# A nanobody against TerB, mutant by mutant

The starting design was a nanobody (VHH) modelled against a largely helical face of TerB. All structures here were computed, and every change in binding is a model's estimate of interface quality rather than a measurement.

Target: MLGKLKQKLEGSMNRFKGKTDFLEAVCAAAALVAAADGEIEDAEIKATIQGISSNPVLAGAFPSRQIEQTLEQMFERTKGRAGRMGLYGEIDDIKDDPEMAETVYLTALDISESDGQIEPEEKAVLEKIAAKLGLNPANYDV

Starting nanobody: QVQLVESGGGLVQAEGSLRLSCLVSGDIPGIYLMGWYRQAPGKQREFVARITLSGTTKYADSVRGRFTISKDNSKKTLYLQMGSLQPEDTAVYYCRLTFLGDYWGQGTQVTVSS

Co-folded model of the target and the binder:
């Protein structure tokens, strides 16, 4: 009895805890989507930070200050082509972990749908993220 | 091992309402996508609605404005509130969970009489 209960609790623990490369990939994807139209407003940055910080998988794995600082750094990197290429590199770095890859993609999808519609620029970024992760958007009803 | 059990189907008159439930059991260690699909006799299974863990939603055009997908994380239950039902909504409705592949329930029959 106790051994099975302990196994269930441990099986429910967030495997992303302490995985900084995963946090960086999620924040890179979020920033790329949020900045897809080439300009990002302060309110949109704050809404993105709040959305990611309240994600139950991320909030359980990382302190909110770490999430916020990482995302702020990623938003700065969206301002130039070299920076954006580096952000896709952060995403590519975790592609061989299927759970991380799927989580990164679904988080980006949540952000793109936060206002009810995906803009064409956001859709293009989502397709690039899916390609980097080896994922097919059709499998997620996108 | 994730298991999905649908309930709430039945016979309803046109313009009526039903609420479907899908109880989720088992461990889901990460972010996942949940949704409703349906299959009418002689047709392919088709998308109805889906919801992310954070609550963002998408609907098939044929049900937009009439159906509402929602979830209750504390009860581990997905819902589909179906309003303004029409005979063409008659189908077996399936709950789907996507986490590194697909999990499907056995389905619940919805029949809309004219």
């Amino acid at each position: 009895m106790l051994g099975k209960l302990k196994q269930k609790l441990e099986g429910s623990m967030n495997r992303f805890k302490g995985k900084t490369d995963f946090l960086e990939a999620v924040c890179a994807a979020a920033a790329l989507v949020a900045a897809a139209d080439g300009e990002i407003e302060d309110a949109e940055i704050k809404a993105t930070i709040q959305g990611i910080s309240s994600n139950p998988v991320l909030a359980g794995a990382f302190p909110s200050r770490q999430i916020e600082q990482t995302l702020e750094q990623m938003f700065e990197r969206t301002k130039g082509r070299a920076g954006r290429m580096g952000l896709y590199g952060e995403i590519d770095d975790i592609k061989d972990d299927p759970e991380m890859a799927e989580t990164v993609y679904l988080t980006a999808l949540d952000i793109s749908e936060s206002d009810g519609q995906i803009e064409p620029e956001e859709k293009a970024v989502l397709e690039k993220i899916a390609a980097k992760l080896g994922l097919n958007p059709a499998n997620y009803d996108v | 091992q994730v298991q999905l059990v649908e309930s709430g189907g039945g016979l309803v008159q046109a313009e009526g309402s039903l609420r479907l439930s899908c109880l989720v059991s088992g461990d889901i260690p990460g972010i996942y996508l949940m949704g409703w699909y349906r299959q009418a006799p002689g047709k392919q299974r088709e998308f109805v609605a889906r919801i992310t863990l954070s609550g963002t939603t998408k609907y098939a055009d044929s049900v937009r404005g009439r159906f509402t997908i929602s979830k209750d994380n504390s009860k581990k239950t997905l819902y589909l509130q179906m309003g303004s039902l029409q005979p063409e909504d008659t189908a077996v409705y399936y709950c789907r969970l996507t986490f590194l592949g697909d999990y499907w329930g056995q389905g619940t029959q919805v029949t809309v009489s004219s």

Residues are numbered sequentially along each chain, without an antibody numbering scheme.

In CDR1, I31 lay against target N55, V57, T103 and L106, and L33 against target Y140. CDR2 faced the target's acidic D110 and E113 through R50, T52, S54 and T56. Binder Y37, F47, K58 and R96 gathered around target D141, while CDR3's F99 and L100 covered target P98, E99 and E102. Each mutant was built on, and compared with, the best design so far, called the reference.

## P29→I/L100→Y

P29→I/L100→Y was predicted to be damaging. In CDR1, proline had only grazed the target, and isoleucine found no lasting contact. In CDR3, tyrosine kept leucine's backbone hydrogen bond to target E102 but no longer packed against that residue. The pose shifted and binder I31 lost target V57. Either mutation could have been responsible.

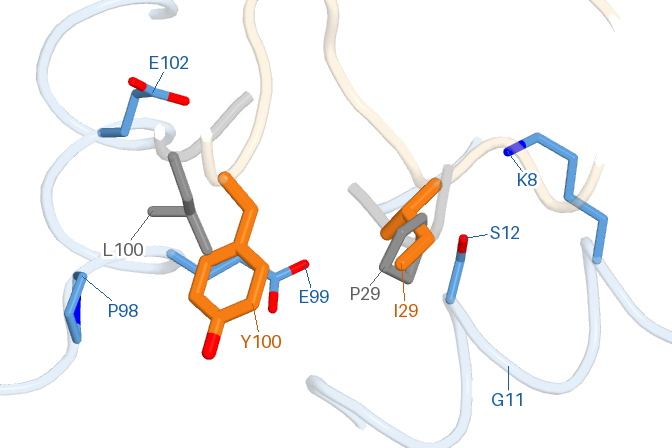
P29→I/L100→Y near target S12, P98, E99 and E102, with old side chains gray, new ones orange and target residues blue. Throughout, dashed lines are the polar contacts of just the one model drawn; the text counts only contacts that most of the models share.

## F99→R

Computed binding went up with F99→R. The CDR3 phenylalanine had simply rested against target E99. Arginine formed salt bridges with target E99 and E102 and a hydrogen bond to T103, so a long cation seemed to suit this acidic helix better than a nonpolar ring. This mutant became the reference.

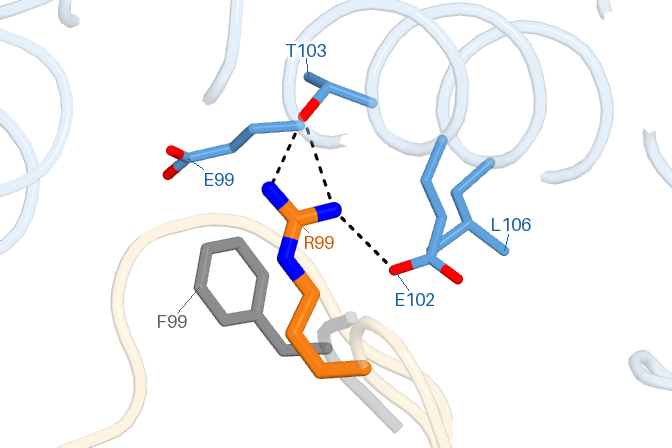
F99→R beside target E99, E102 and T103.

## R50→K/L53→S

Predicted affinity decreased with R50→K/L53→S, both in CDR2. Lysine preserved the salt bridge to target E113 and added hydrogen bonds to the backbone of Y140 and D141, but binder K58 lost its own bond to D141. Serine gave up leucine's contact with target P56. Lost nonpolar packing may have mattered, though the two mutations could not be separated.

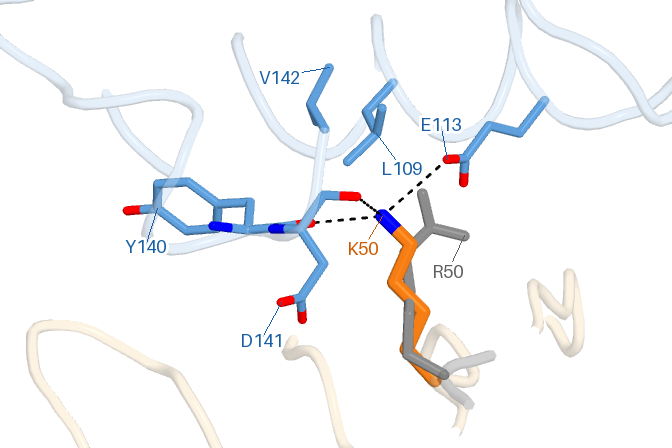
R50→K near target E113, Y140 and D141.

## R99→N

The predicted effect of R99→N was strongly negative, and the model could not place the binder reliably. Short, neutral asparagine presumably could not replace arginine's salt bridges to target E99 and E102.

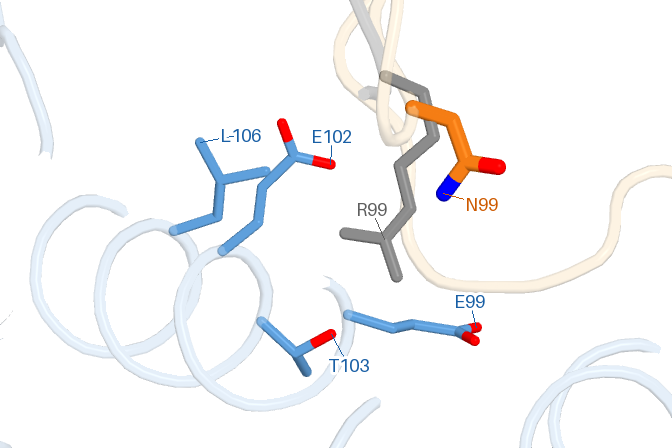
R99→N with target E99, E102 and T103.

## Y32→R

Y32→R sent computed binding sharply down and left the pose uncertain. This CDR1 tyrosine had only brushed target L106, so lost contacts did not explain the drop. It may have helped shape the loop.

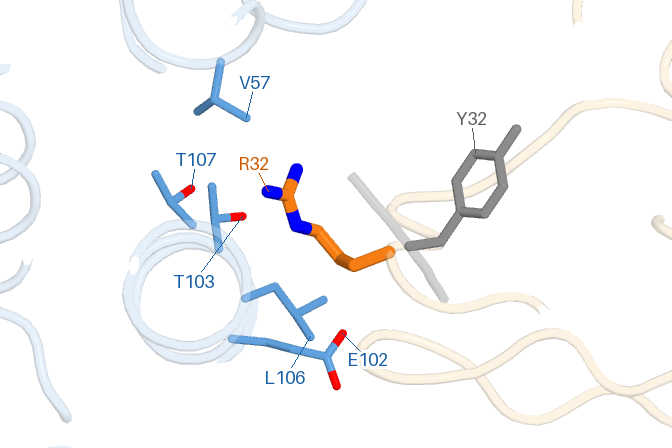
Y32→R, overlaid on the reference pose, near target T103 and L106.

## R50→N/L100→R

R50→N/L100→R was predicted to be highly damaging, with no dependable binding mode. It removed both the cation paired with target E113 and the leucine lying against target P98, E99 and E102. Either loss might have sufficed.

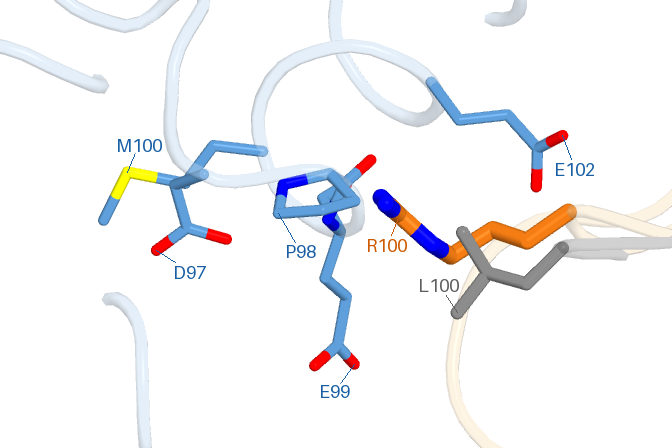
L100→R, overlaid on the reference pose, near target P98, E99 and E102.

## G30→V/M34→L

Predicted affinity increased with G30→V/M34→L in CDR1. Glycine had made no lasting contact, whereas valine reached target L9, a natural hydrophobic partner. Position 34 stayed out of the interface. Elsewhere, binder Y37 settled against target D141, and R99 lost its salt bridge to target E99. The valine contact was a plausible cause, but neither mutation was tested alone. Both were carried into the new reference.

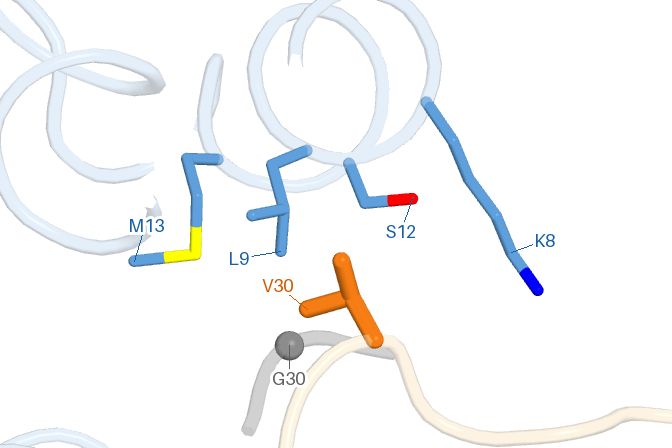
G30→V beside target L9, S12 and M13.

## Y32→W

The predicted effect of Y32→W was negative. Like tyrosine, tryptophan only skimmed target L106, and binder V30 even gained contact with target M13. The contacts left the decline unexplained, although a larger ring might have fitted the loop less well.

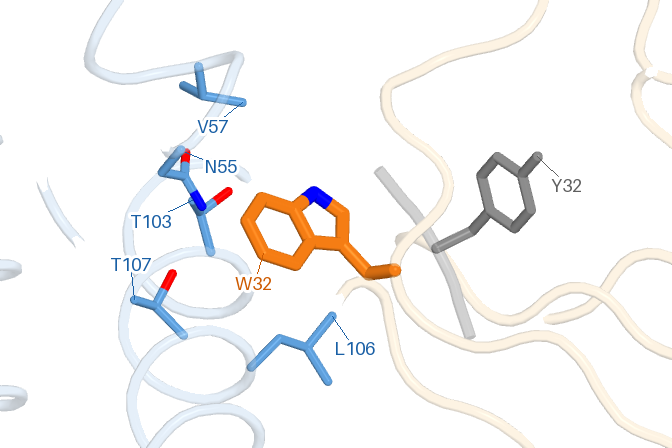
Y32→W near target V57, T103 and L106.

## R96→V

Computed binding went down with R96→V. This CDR3 arginine had formed a salt bridge with target D141 and a hydrogen bond to the backbone of N139. Valine, short and nonpolar, made neither, which probably explained the decline. Binder T56 also lost its bond to target D110, while I31 gained contact with target T107.

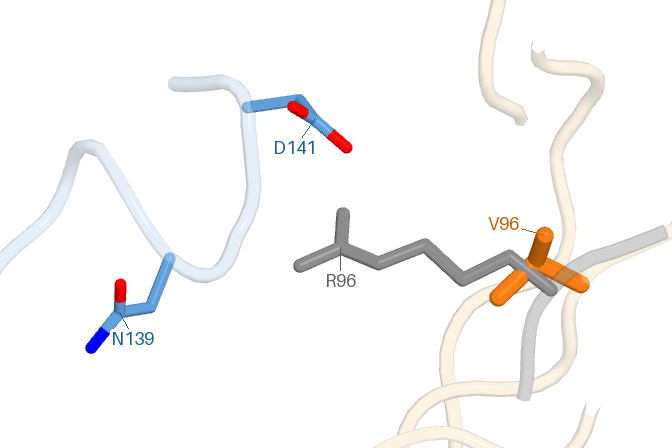
R96→V with target N139 and D141.

## R99→K

R99→K greatly decreased predicted affinity, despite conserving the charge. In the reference, arginine lay along target E102, formed a salt bridge with it, and hydrogen-bonded to T103 and the backbone of E99. Lysine kept only the T103 bond. Arginine's broad guanidinium group can serve several partners at once, which appeared to matter more than charge alone.

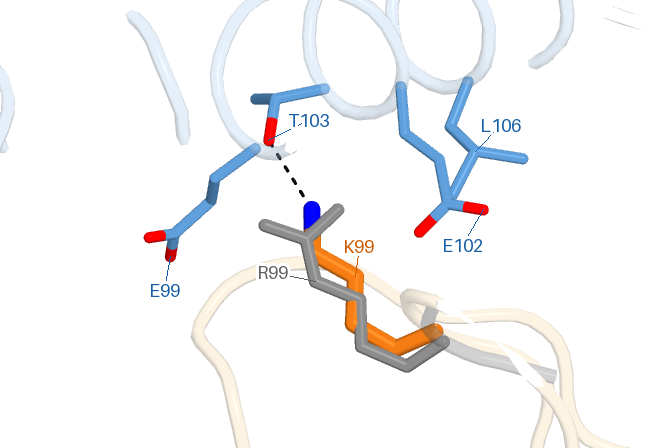
R99→K beside target E99, E102 and T103.

## K58→R

K58→R was predicted to be tolerated, with essentially no change. Both CDR2 side chains donated a hydrogen bond to the backbone of target D141, a job either cation apparently could do. Binder V30 gained contacts with target P56 and V57 to no evident benefit, and the reference kept lysine.

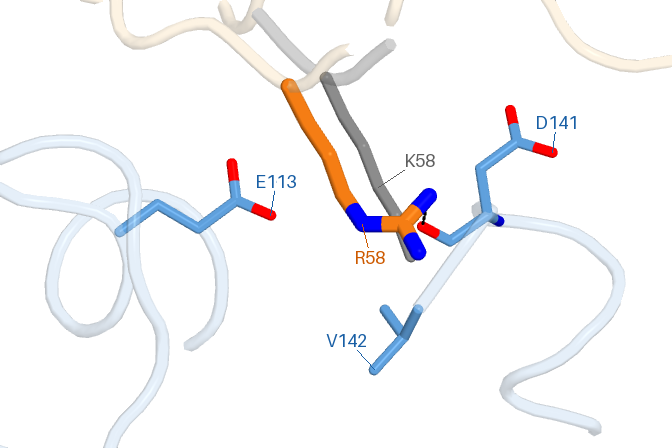
K58→R near target E113, D141 and V142.

## S54→T/T56→V

Computed binding held about steady with S54→T/T56→V in CDR2. Threonine 54 retained serine's hydrogen bond to target D110 and added packing there. Valine 56, lacking a hydroxyl, lost the bonds to target D110 and E113 but lay against E113 and S114. Binder R50 gained a bond to the backbone of target D141. Gains may have offset losses, and the reference stood.

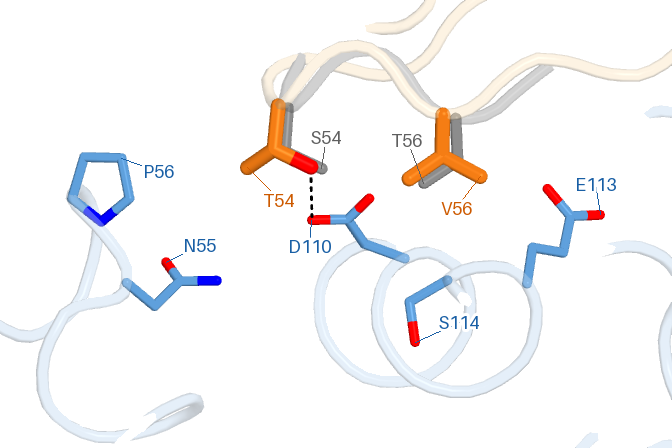
S54→T/T56→V with target D110, E113 and S114.

## L100→P

The predicted effect of L100→P was severely negative. Leucine had covered target P98, E99 and E102 and hydrogen-bonded to E102 through its backbone. Proline, which has no amide hydrogen and restricts the loop, held none of these contacts. The pose shifted, and despite new contacts elsewhere, binder T56 lost its bond to target E113 and R96 its bond to target N139.

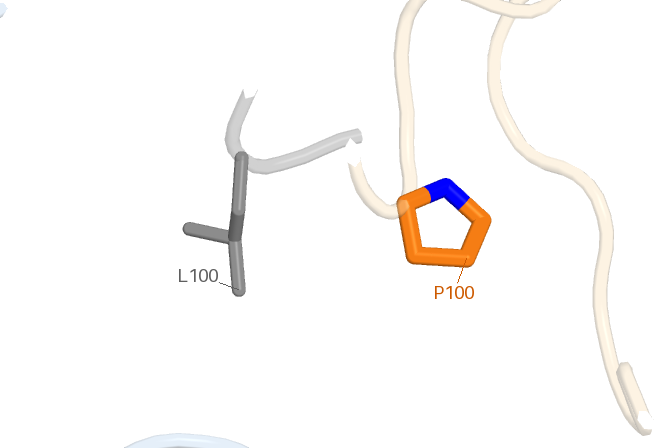
L100→P, with the previous binder overlaid on the mutant's pose.

## R99→H

Predicted affinity decreased with R99→H. Histidine rested against target E99, much as the original phenylalanine had, without arginine's links to target E102 and T103. Being shorter and mostly uncharged, it was probably a poorer partner for this acidic patch.

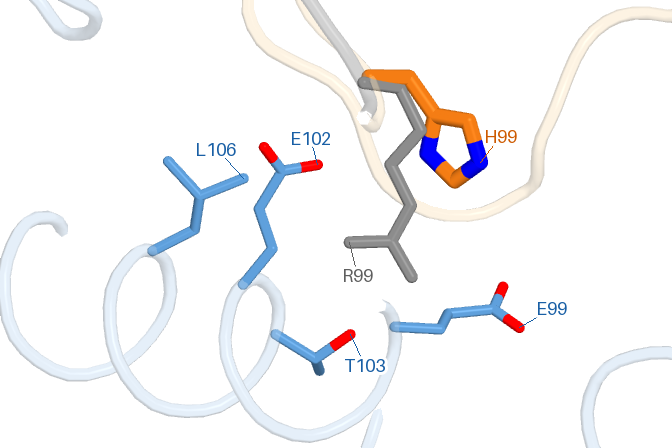
R99→H with target E99, E102 and T103.

## L100→F

L100→F was predicted to be very damaging. The ring met target E102 and L106 but abandoned P98, E99 and the backbone bond to E102. The pose moved, and binder T56 lost its bond to target D110. Leucine's particular shape, beyond its hydrophobicity, seemed to be what fitted here.

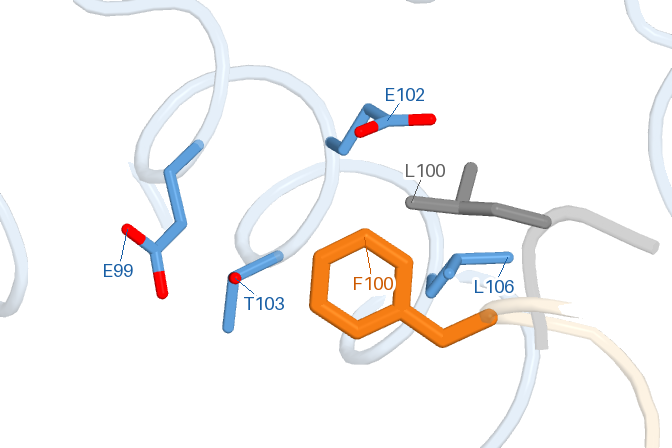
L100→F near target E99, E102 and L106.

## T57→V

T57→V had a neutral predicted effect. The CDR2 threonine had scarcely reached target E113, and the similarly sized valine made no lasting contact, so little seemed to be at stake. The reference retained threonine.

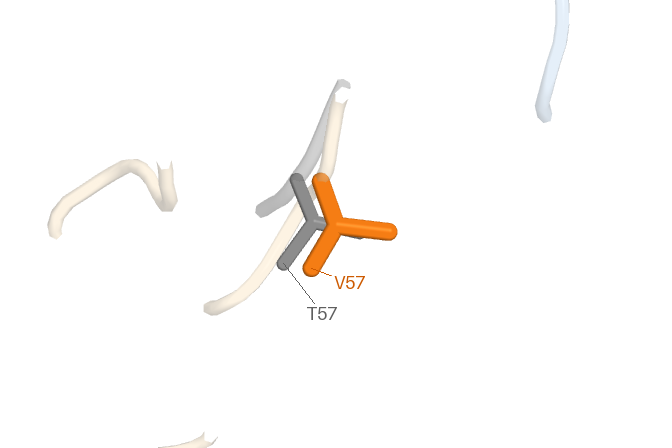
A close-up of L-shaped CDR2 position 57 showing T57→V.

## L53→Y

L53→Y was predicted to be advantageous. By this stage, the CDR2 leucine no longer held steady contact with the target. Tyrosine lay against target P56, V57 and D110, its larger ring probably bridging a gap that leucine left open. Binder R50 also gained a bond to the backbone of target D141, while Y37 stopped packing against that residue. This mutant became the reference.

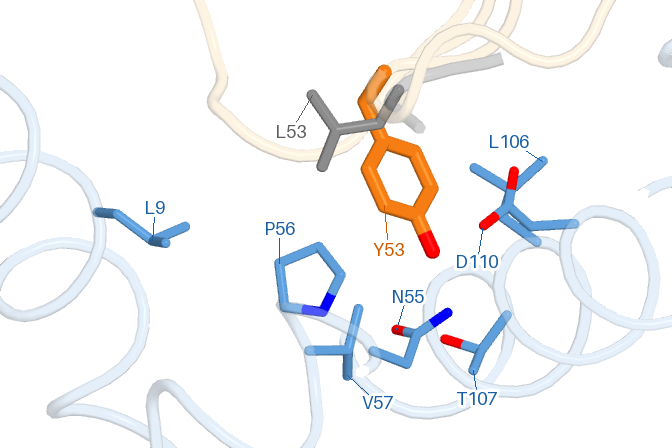
L53→Y beside target P56, V57 and D110.

## The final design

The best design overall carried G30→V/M34→L/L53→Y/F99→R. Its computed binding was far better than that of the start, and its interface was modelled with confidence.

Final nanobody: QVQLVESGGGLVQAEGSLRLSCLVSGDIPVIYLLGWYRQAPGKQREFVARITYSGTTKYADSVRGRFTISKDNSKKTLYLQMGSLQPEDTAVYYCRLTRLGDYWGQGTQVTVSS

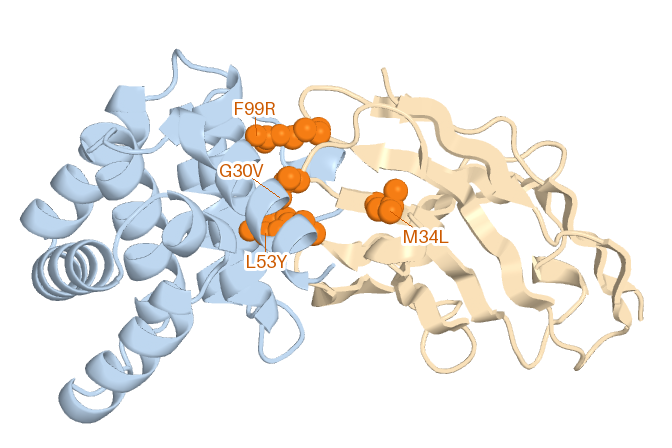
The final complex, with TerB pale blue, the nanobody pale orange and the mutated side chains as orange spheres.

## What TerB wants from a binder

The predictions favor arginine at binder position 99, facing target E102 and T103, and leucine at 100, against target P98, E99 and E102. They also favor R96 reaching target D141 and N139. Every high-ranking design kept R50 paired with target E113 and hydroxyls at 52 and 54 for target D110, although these positions were never changed alone.

The target's nonpolar surface was best matched by tyrosine at binder 53, over target P56 and V57, with binder I31 and L33 covering target M13, V57, L106 and Y140. Valine at 30 was favored in combination with leucine at 34.

The predictions argue against lysine, histidine or asparagine at 99, proline or phenylalanine at 100, valine at 96, and arginine or tryptophan in place of Y32. Conservative changes were tolerated at 57, at 58, and at 54 and 56 together, but similar chemistry was no guarantee at 99 or 100.